Side-chain changes in an antibody against a sulfur relay protein

The target was a DsrE/DsrF/TusD sulfur relay family protein from Succinimonas.

Target sequence: MKFLVLMTMPPYGDSRLKPACDFIAAVLEKGHELSIFFLADGVWNALKTISPASDEWHPLQFFQKCSESAELFYCEAAGARRGVTPESAASFFRMSSLAELSDLSVRSDRLVVF

Starting antibody Fv, numbered sequentially along each chain: VH: EVQLEQSGAELMKPGASVKISCKATGYKLTSYYMEWIKQRPGHSLEWIGEIKPSNGRAYYNEKVKGKVTFTADASSNTAYMQLSSLTSEDSAVYYCARWRTAFDYWGQGTTLTVSS VL: DIELTQSPATLSVTPGDSVSLSCRASQSILDSLHWYQQKSHESPRLLIKYASNLMSGIPSRFSGSGSGTDFTLSINSVETEDFGVYFCQQNFIFPFTFGGGTKLDIK

Predicted starting complex, target first:
């Protein structure tokens, strides 16, 4: 089964992040296909300069592991408004568009929005 | 069964332009990024850039901006790299490679020789 | 740009020896490092992705380890087919970069 997960929350300060990541981990554990698309403030999860304390959540470590078997995209327009570009994002997040999101959603079995 | 077949060797004069092709078989070109890599004799590999074939968006290494153009043709399942204003520094083997979390399939390489 | 430094540049061994090849990144790249083998007159072949994930069809004598800045490719009991050049490559940030390579030669 192919899942598409939309992430709209930033890496810190939003209680939706943990349930979304728990869902993602469960989808991958069951061996489903997965794409993750970052929108709005969610694009900040892609910043390569995120530098948390050693005992804090590190979004790049989680999403880098996801990228071993899932494709990760961020919205170009949302990124531009927030300083997220191919130069400032970790490269395992690929710049995409809402038009490409629409195409991806048609090819997916389940769409889940967080 | 995935294969990337590149066009044959090229011998070119300085100042000319050349277009190298990379035909994919065993998968749809539009499903994955296509990467281009340069290797001069006895040197390491140098990443040139990538194209998303589904929409033609390309990202180039800053070192090659203005020299290189990527295109893709979904109907022929073929990606292209054009090099312009050739110099002897462009003499190398050029590879196309598919990106799926890493460079998992590579073309056989296209040797370009630029000689006066 | 992230610089990847491979050492040694050349490693001469007898078949049956076990070897380790080093790749060091100029800054942390988490686990975003891949290893390729290139034999003479051939295109590169992906051996290991994300530091330690062995690709299907690659012999189990190959293994990878490391994280952050220091990475190692290990070959247990080198076979004659293993001679060639080994490259590391990072995909943490653009531009993607390769190490200078380690040549594995017969002694």
């Amino acid at each position: 089964m192919k899942f598409l997960v939309l992430m709209t929350m930033p890496p810190y300060g939003d209680s939706r992040l943990k349930p979304a990541c728990d869902f993602i981990a469960a989808v991958l554990e069951k061996g489903h296909e997965l794409s993750i698309f970052f929108l709005a403030d969610g694009v900040w999860n892609a910043l390569k300069t995120i530098s948390p304390a050693s005992d804090e959540w590190h979004p790049l470590q989680f999403f880098q592991k996801c990228s071993e078997s899932a494709e990760l995209f961020y919205c170009e327009a949302a990124g531009a408004r927030r300083g997220v570009t191919p130069e400032s994002a970790a490269s395992f997040f690929r710049m995409s568009s809402l038009a490409e999101l629409s195409d991806l959603s048609v090819r997916s079995d389940r769409l889940v929005v967080f | 069964e995935v294969q990337l077949e590149q066009s044959g060797a090229e011998l070119m004069k300085p100042g000319a332009s050349v277009k190298i092709s990379c035909k994919a078989t065993g998968y749809k070109l539009t499903s994955y990024y296509m990467e281009w890599i340069k290797q001069r004799p006895g040197h390491s590999l140098e990443w040139i850039g990538e194209i998303k074939p589904s929409n033609g968006r390309a990202y180039y290494n800053e070192k090659v901006k203005g020299k290189v153009t990527f295109t893709a043709d979904a109907s022929s399942n073929t990606a292209y790299m054009q090099l312009s204003s050739l110099t002897s520094e462009d003499s190398a083997v050029y590879y196309c490679a598919r990106w799926r979390t890493a460079f998992d399939y590579w073309g056989q390489g296209t040797t370009l020789t630029v000689s006066s | 740009d992230i610089e990847l430094t491979q050492s040694p540049a050349t490693l001469s061994v007898t078949p049956g020896d076990s070897v380790s090849l080093s790749c060091r990144a100029s800054q942390s790249i988490l686990d975003s490092l891949h290893w390729y083998q290139q034999k003479s007159h051939e295109s590169p072949r992906l051996l290991i992705k994300y530091a330690s994930n062995l690709m299907s069809g690659i012999p189990s004598r190959f293994s990878g380890s490391g994280s952050g800045t220091d990475f190692t490719l290990s070959i247990n009991s080198v076979e004659t087919e293993d001679f060639g050049v080994y490259f590391c490559q990072q995909n943490f940030i653009f531009p993607f970069t390769f190490g200078g390579g380690t040549k594995l030669d017969i002694k």

All structures and binding effects described here came from computational prediction, not from experiment.

The first design changed VH Ser54 to Lys and VL Asn91 to Gln. The serine grazed target Glu100, and the asparagine backbone hydrogen-bonded to target Ser91. The variant showed essentially unchanged predicted binding, so the starting antibody remained the reference, the best design so far. VH Lys54 only brushed target Asp103, while VL Gln91 kept the bond, as might be expected of a main-chain interaction.

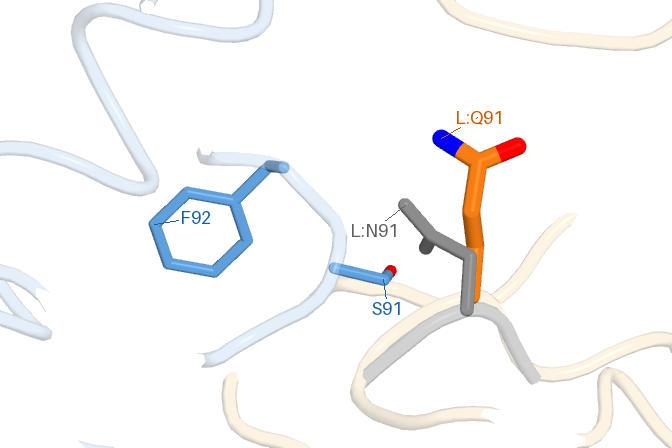
VL Asn91 to Gln beside target Ser91 and Phe92, with the old side chain gray, the new one orange and target residues blue. Throughout, dashed lines are the polar contacts of just the one model drawn; the text follows the consensus of the predictions, so the two can differ.

Changing VH Asn55 to Lys replaced a hydrogen-bond partner of target Glu100. This left the modelled grip about the same and was not kept. The lysine made only glancing contact with target Ser97 and Glu100. Elsewhere, new hydrogen bonds to target Glu100 and the Met95 backbone may have offset the losses, which included the salt bridge from VH Arg57 to target Glu76.

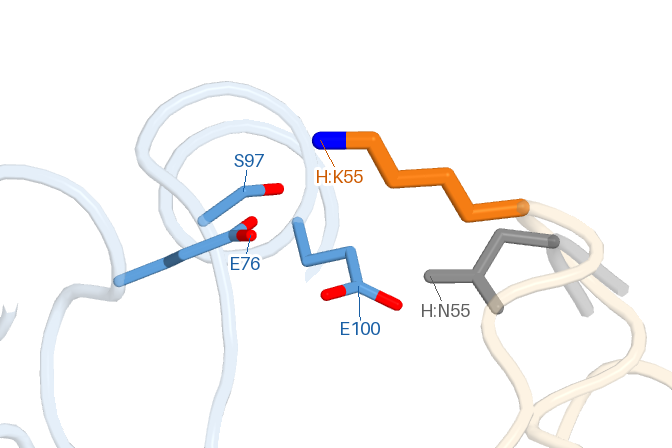
VH Asn55 to Lys, with target Glu76, Ser97 and Glu100.

VH Thr101, which rested against target Glu68 from CDR-H3, was changed to Val. Compared with the reference, this was predicted to reduce affinity. Valine lost that packing and scarcely reached target Ser67. The two side chains are similar in shape, suggesting that the threonine hydroxyl suited this polar patch.

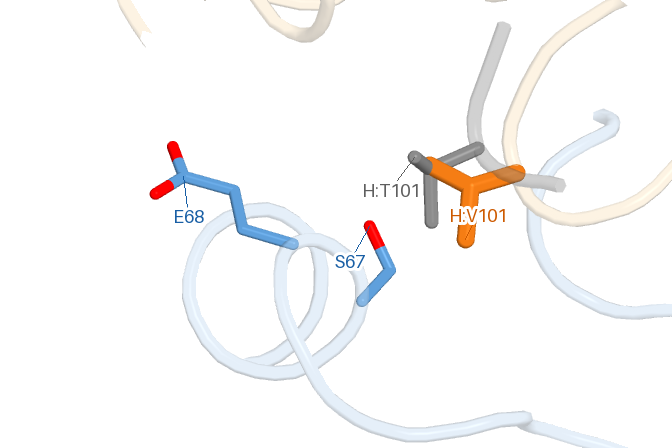
VH Thr101 to Val, with target Ser67 and Glu68.

VH Lys52 to Val replaced a CDR-H2 residue that lay against target Glu100 and formed a salt bridge with it. The variant showed reduced predicted binding. Short and uncharged, valine hardly met the glutamate, and gains elsewhere, including a salt bridge from VH Glu35 to target Arg94, apparently did not compensate.

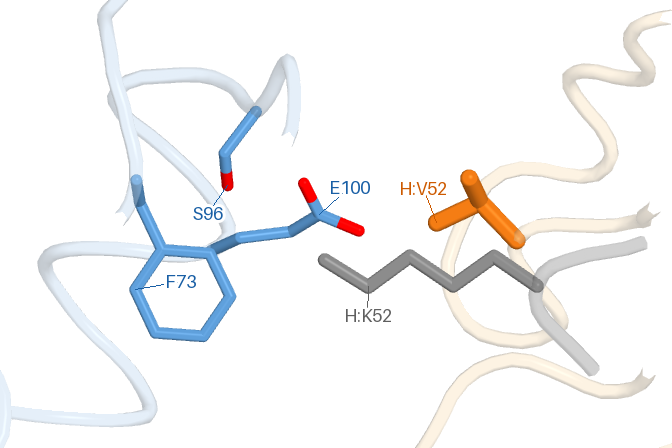
VH Lys52 to Val, with target Phe73, Ser96 and Glu100.

VH Thr101, the neighbor of target Glu68, was next changed to Asn. Grafting this onto the reference tightened its modelled grip, and the design became the new reference. Asparagine kept the packing and added a hydrogen bond to the backbone of target Glu68. That bond, impossible for a valine side chain, probably explained the gain.

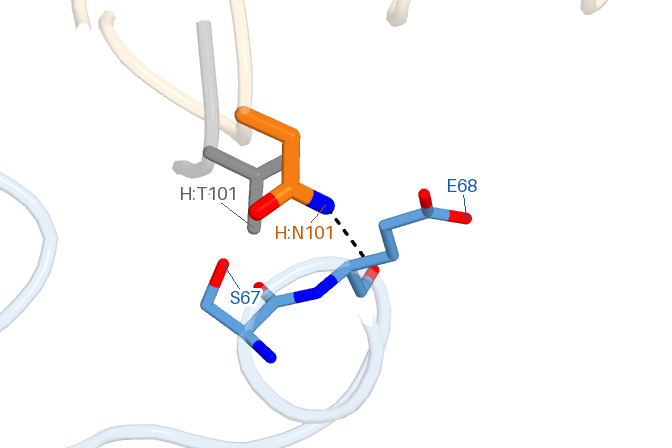
VH Thr101 to Asn, with target Ser67 and Glu68.

VL Phe94 to Tyr added a hydroxyl to a CDR-L3 ring that sat against target Ser91. This was predicted to reduce affinity sharply. Tyrosine still met target Ser91 and also lay against Pro86, while VH gained contacts, so the contacts did not explain the loss. The hydroxyl may have been costly to bury.

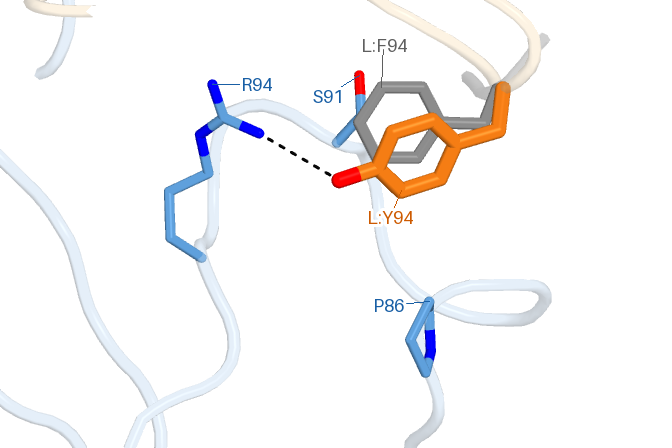
VL Phe94 to Tyr, with target Pro86, Ser91 and Arg94.

VH Lys52, which in the current reference only skirted target Phe73 and Glu100, was changed to Tyr. The variant showed weaker predicted binding, although the ring settled against target Glu100. Together with the valine result, this suggested that a positive charge near the glutamate mattered even without a close salt bridge.

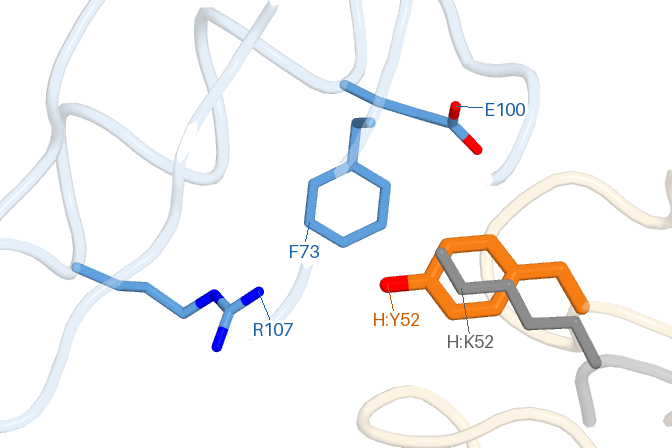
VH Lys52 to Tyr, with target Phe73, Glu100 and Arg107.

VL Phe94 to Trp enlarged the ring lying against target Ser91. The modelled grip loosened, though less than with tyrosine. Tryptophan kept the same contact and added none. Both replacements pointed to a site best fitted by a plain phenyl ring.

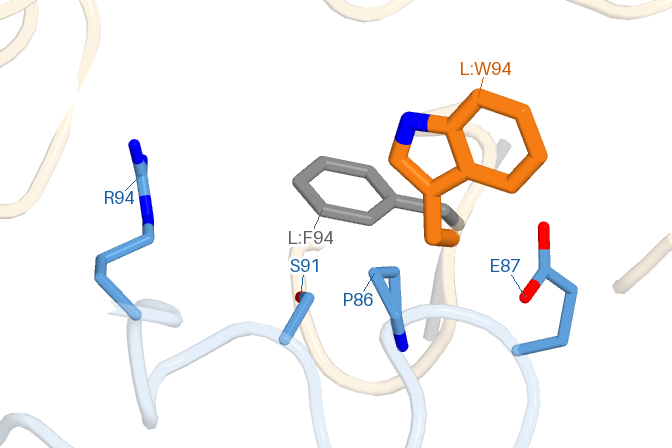
VL Phe94 to Trp, with target Pro86, Glu87, Ser91 and Arg94.

VL Phe96, in light contact with target Ser91 and Arg94, was changed to Lys. Affinity was predicted to fall far below that of the reference. No reliable bound arrangement emerged, so new contacts could not be assigned. A positive charge near target Arg94, or the loss of a ring supporting the loop, could have been responsible.

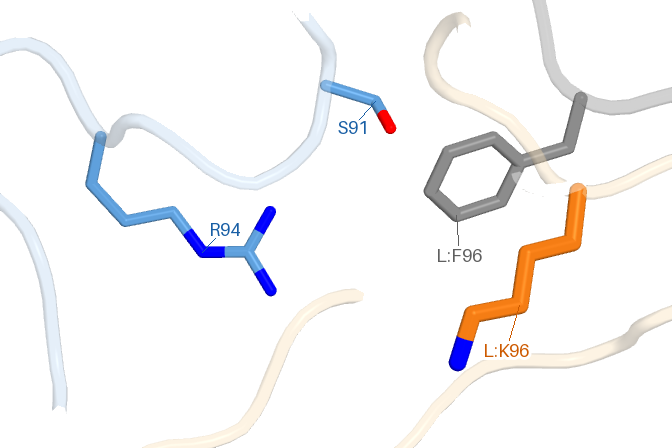
VL Phe96 to Lys, with target Ser91 and Arg94.

Another design combined VH Asn101 to Gln with VL Ile93 to Trp. The asparagine had touched target Glu68 and bonded to its backbone, and the isoleucine had leaned on target Lys48. The variant showed greatly reduced predicted binding. Both packing contacts survived, but the hydrogen bond moved to the backbone of target Ser67. Either the longer amide or the bulky indole may have fitted poorly; their effects could not be separated.

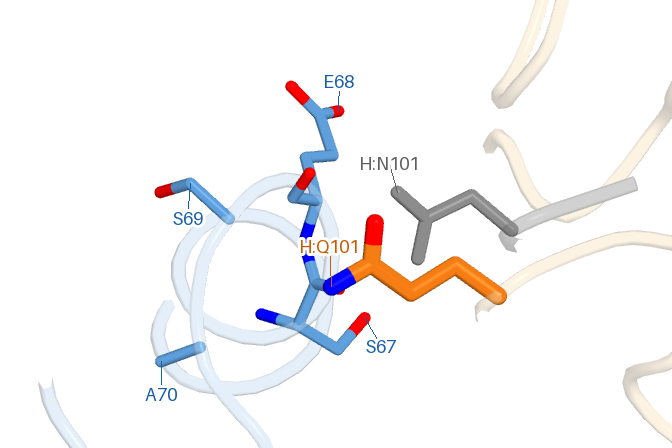
VH Asn101 to Gln, with target Ser67, Glu68, Ser69 and Ala70.

VL Ile93 to Leu was paired with VL Phe96 to Tyr, altering one residue that met target Lys48 and another that grazed target Ser91 and Arg94. Together they severely loosened the modelled grip, and the antibody could not be placed with confidence. This part of CDR-L3 seemed sensitive even to conservative changes, though neither could be blamed alone.

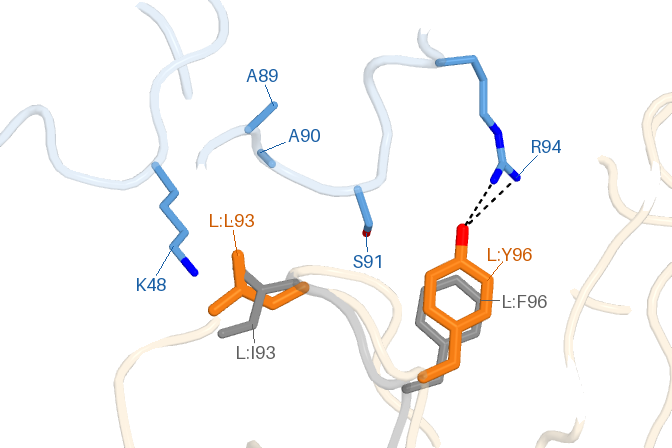
VL Ile93 to Leu and VL Phe96 to Tyr, with target Lys48, Ser91 and Arg94.

In CDR-H2, VH Ser54 was changed to Arg and VH Asn55 to Tyr. The serine had no consistent partner, while the asparagine hydrogen-bonded to target Glu100. The pair was predicted to enhance affinity and was carried forward in a new reference. Tyrosine lay across target Glu100 and Asp103 and hydrogen-bonded to Asp103 and Arg107. The new arginine rested against target Arg107 despite their like charges. Broader coverage of this helical surface plausibly outweighed the repulsion, although neither change was tested alone.

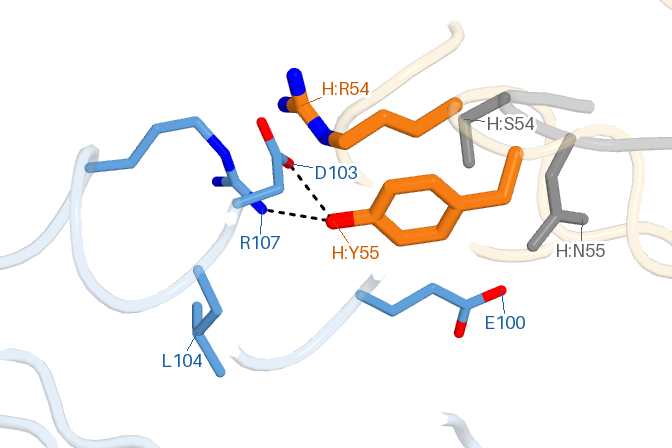
VH Ser54 to Arg and VH Asn55 to Tyr, with target Glu100, Asp103, Leu104 and Arg107.

VL Phe92 to Ile replaced a residue whose ring nestled among target Lys48, Leu60 and Phe92, and whose backbone bonded to that of target Ser91. The variant showed reduced predicted binding. Isoleucine retained the bond and added another to the same serine, but lost all three packing contacts. The ring's nonpolar surface appeared to be worth more than the extra bond.

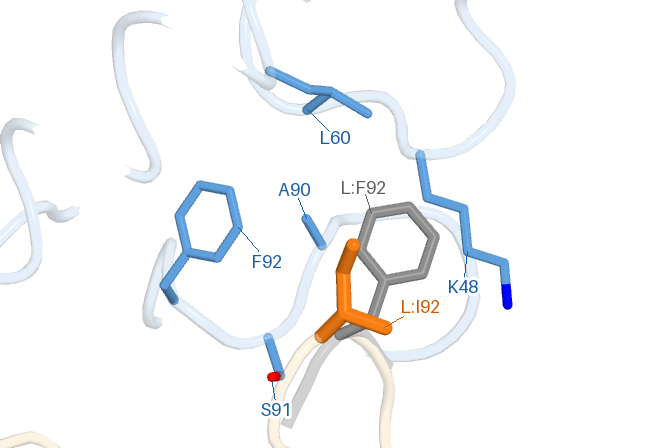
VL Phe92 to Ile, with target Lys48, Leu60, Ser91 and Phe92.

VL Leu30, which touched target Leu60 and Gln61 from CDR-L1, was changed to Tyr. The modelled grip stayed about the same, and the reference was retained. Tyrosine kept both contacts, reached target Gln64 and hydrogen-bonded to target His58. VL Tyr50 meanwhile lost its own contact with that glutamine, so the larger ring may partly have redistributed the packing.

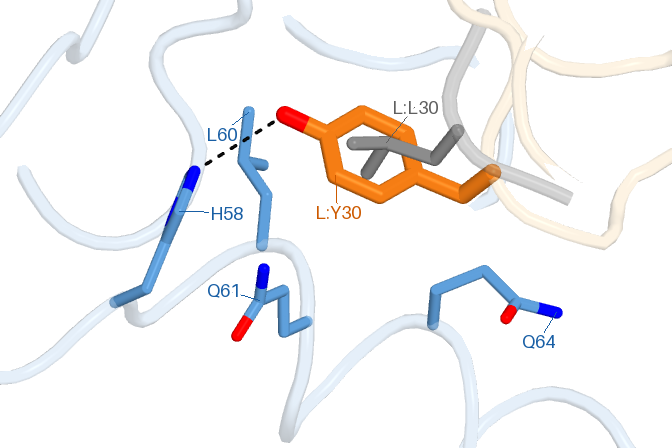
VL Leu30 to Tyr, with target His58, Leu60, Gln61 and Gln64.

VH Tyr33 to Ala was combined with VL Phe92 to Ile. The tyrosine had lain against target Arg94, and the phenylalanine against target Lys48, Leu60 and Phe92. The combination was predicted to reduce affinity greatly, and it yielded no dependable bound structure. Because the VL change alone had cost less, the VH ring probably provided support of its own.

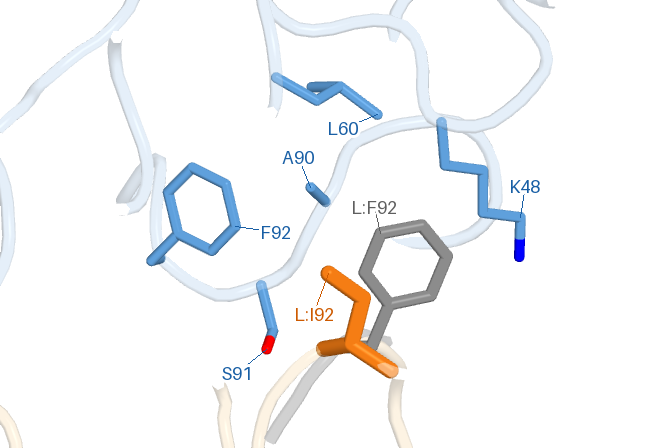
VL Phe92 to Ile, with target Lys48, Leu60, Ala90, Ser91 and Phe92.

VL Asn53 to Lys came together with VL Ile93 to Ala. The asparagine, in CDR-L2, had only brushed target Glu68, and the isoleucine had rested on target Lys48. The variant showed improved predicted binding and became the reference. The new lysine formed a salt bridge with target Glu68. Alanine still touched target Lys48, and the backbones of VL Ala93 and VL Phe92 each gained a hydrogen bond to target Ser91. Charge pairing, a closer-seated loop or both may have helped, even though VL Tyr50 lost contact with target Gln64.

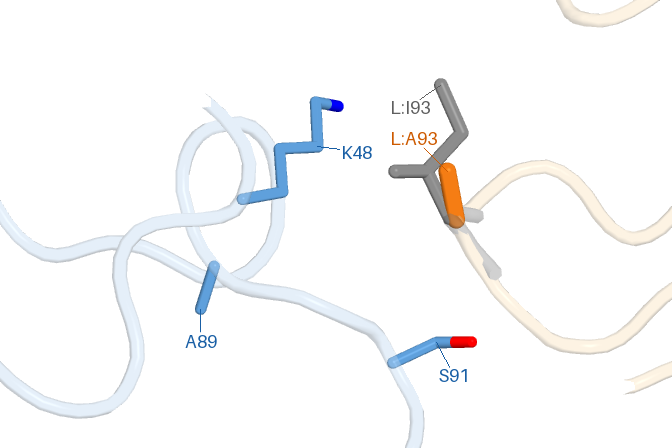
VL Ile93 to Ala, with target Lys48, Ala89 and Ser91.

This design was the best overall and was predicted to bind far better than the starting antibody, with a confidently modelled interface. It carried Ser54 to Arg, Asn55 to Tyr and Thr101 to Asn in VH, and Asn53 to Lys and Ile93 to Ala in VL.

Final sequence: VH: EVQLEQSGAELMKPGASVKISCKATGYKLTSYYMEWIKQRPGHSLEWIGEIKPRYGRAYYNEKVKGKVTFTADASSNTAYMQLSSLTSEDSAVYYCARWRNAFDYWGQGTTLTVSS VL: DIELTQSPATLSVTPGDSVSLSCRASQSILDSLHWYQQKSHESPRLLIKYASKLMSGIPSRFSGSGSGTDFTLSINSVETEDFGVYFCQQNFAFPFTFGGGTKLDIK

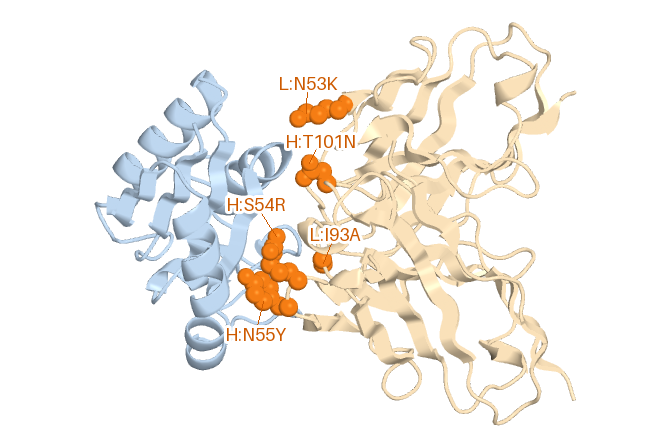
The final complex, with the target pale blue, the antibody pale orange and the changed side chains as orange spheres.

The predictions favored aromatic packing combined with complementary charges. Phenylalanine suited VL 92, against target Lys48, Leu60 and Phe92, and VL 94, against target Ser91 and Arg94, while the CDR-L3 backbone bonded to target Ser91. Tyrosines at VH 33, 55 and 59 covered target Arg94, the Glu100 and Asp103 pair, and the Pro86 and Glu87 loop, respectively. VL Lys53 paired with target Glu68. Three further salt bridges, never probed by a change, joined VH Glu50, VH Arg57 and VL Asp31 to target Arg94, Glu76 and Lys65.

The predictions also favored lysine at VH 52, asparagine at VH 101 and phenylalanine at VL 96, although none was a prominent contact in the final complex. Arginine at VH 54 and alanine at VL 93 were supported only as members of pairs, as were VH Tyr55 and VL Lys53. The changes to avoid were removing or elaborating the CDR-L3 phenyl rings, neutralizing VH 52 and placing a nonpolar side chain at VH 101. Added contacts alone were no assurance of stronger predicted binding.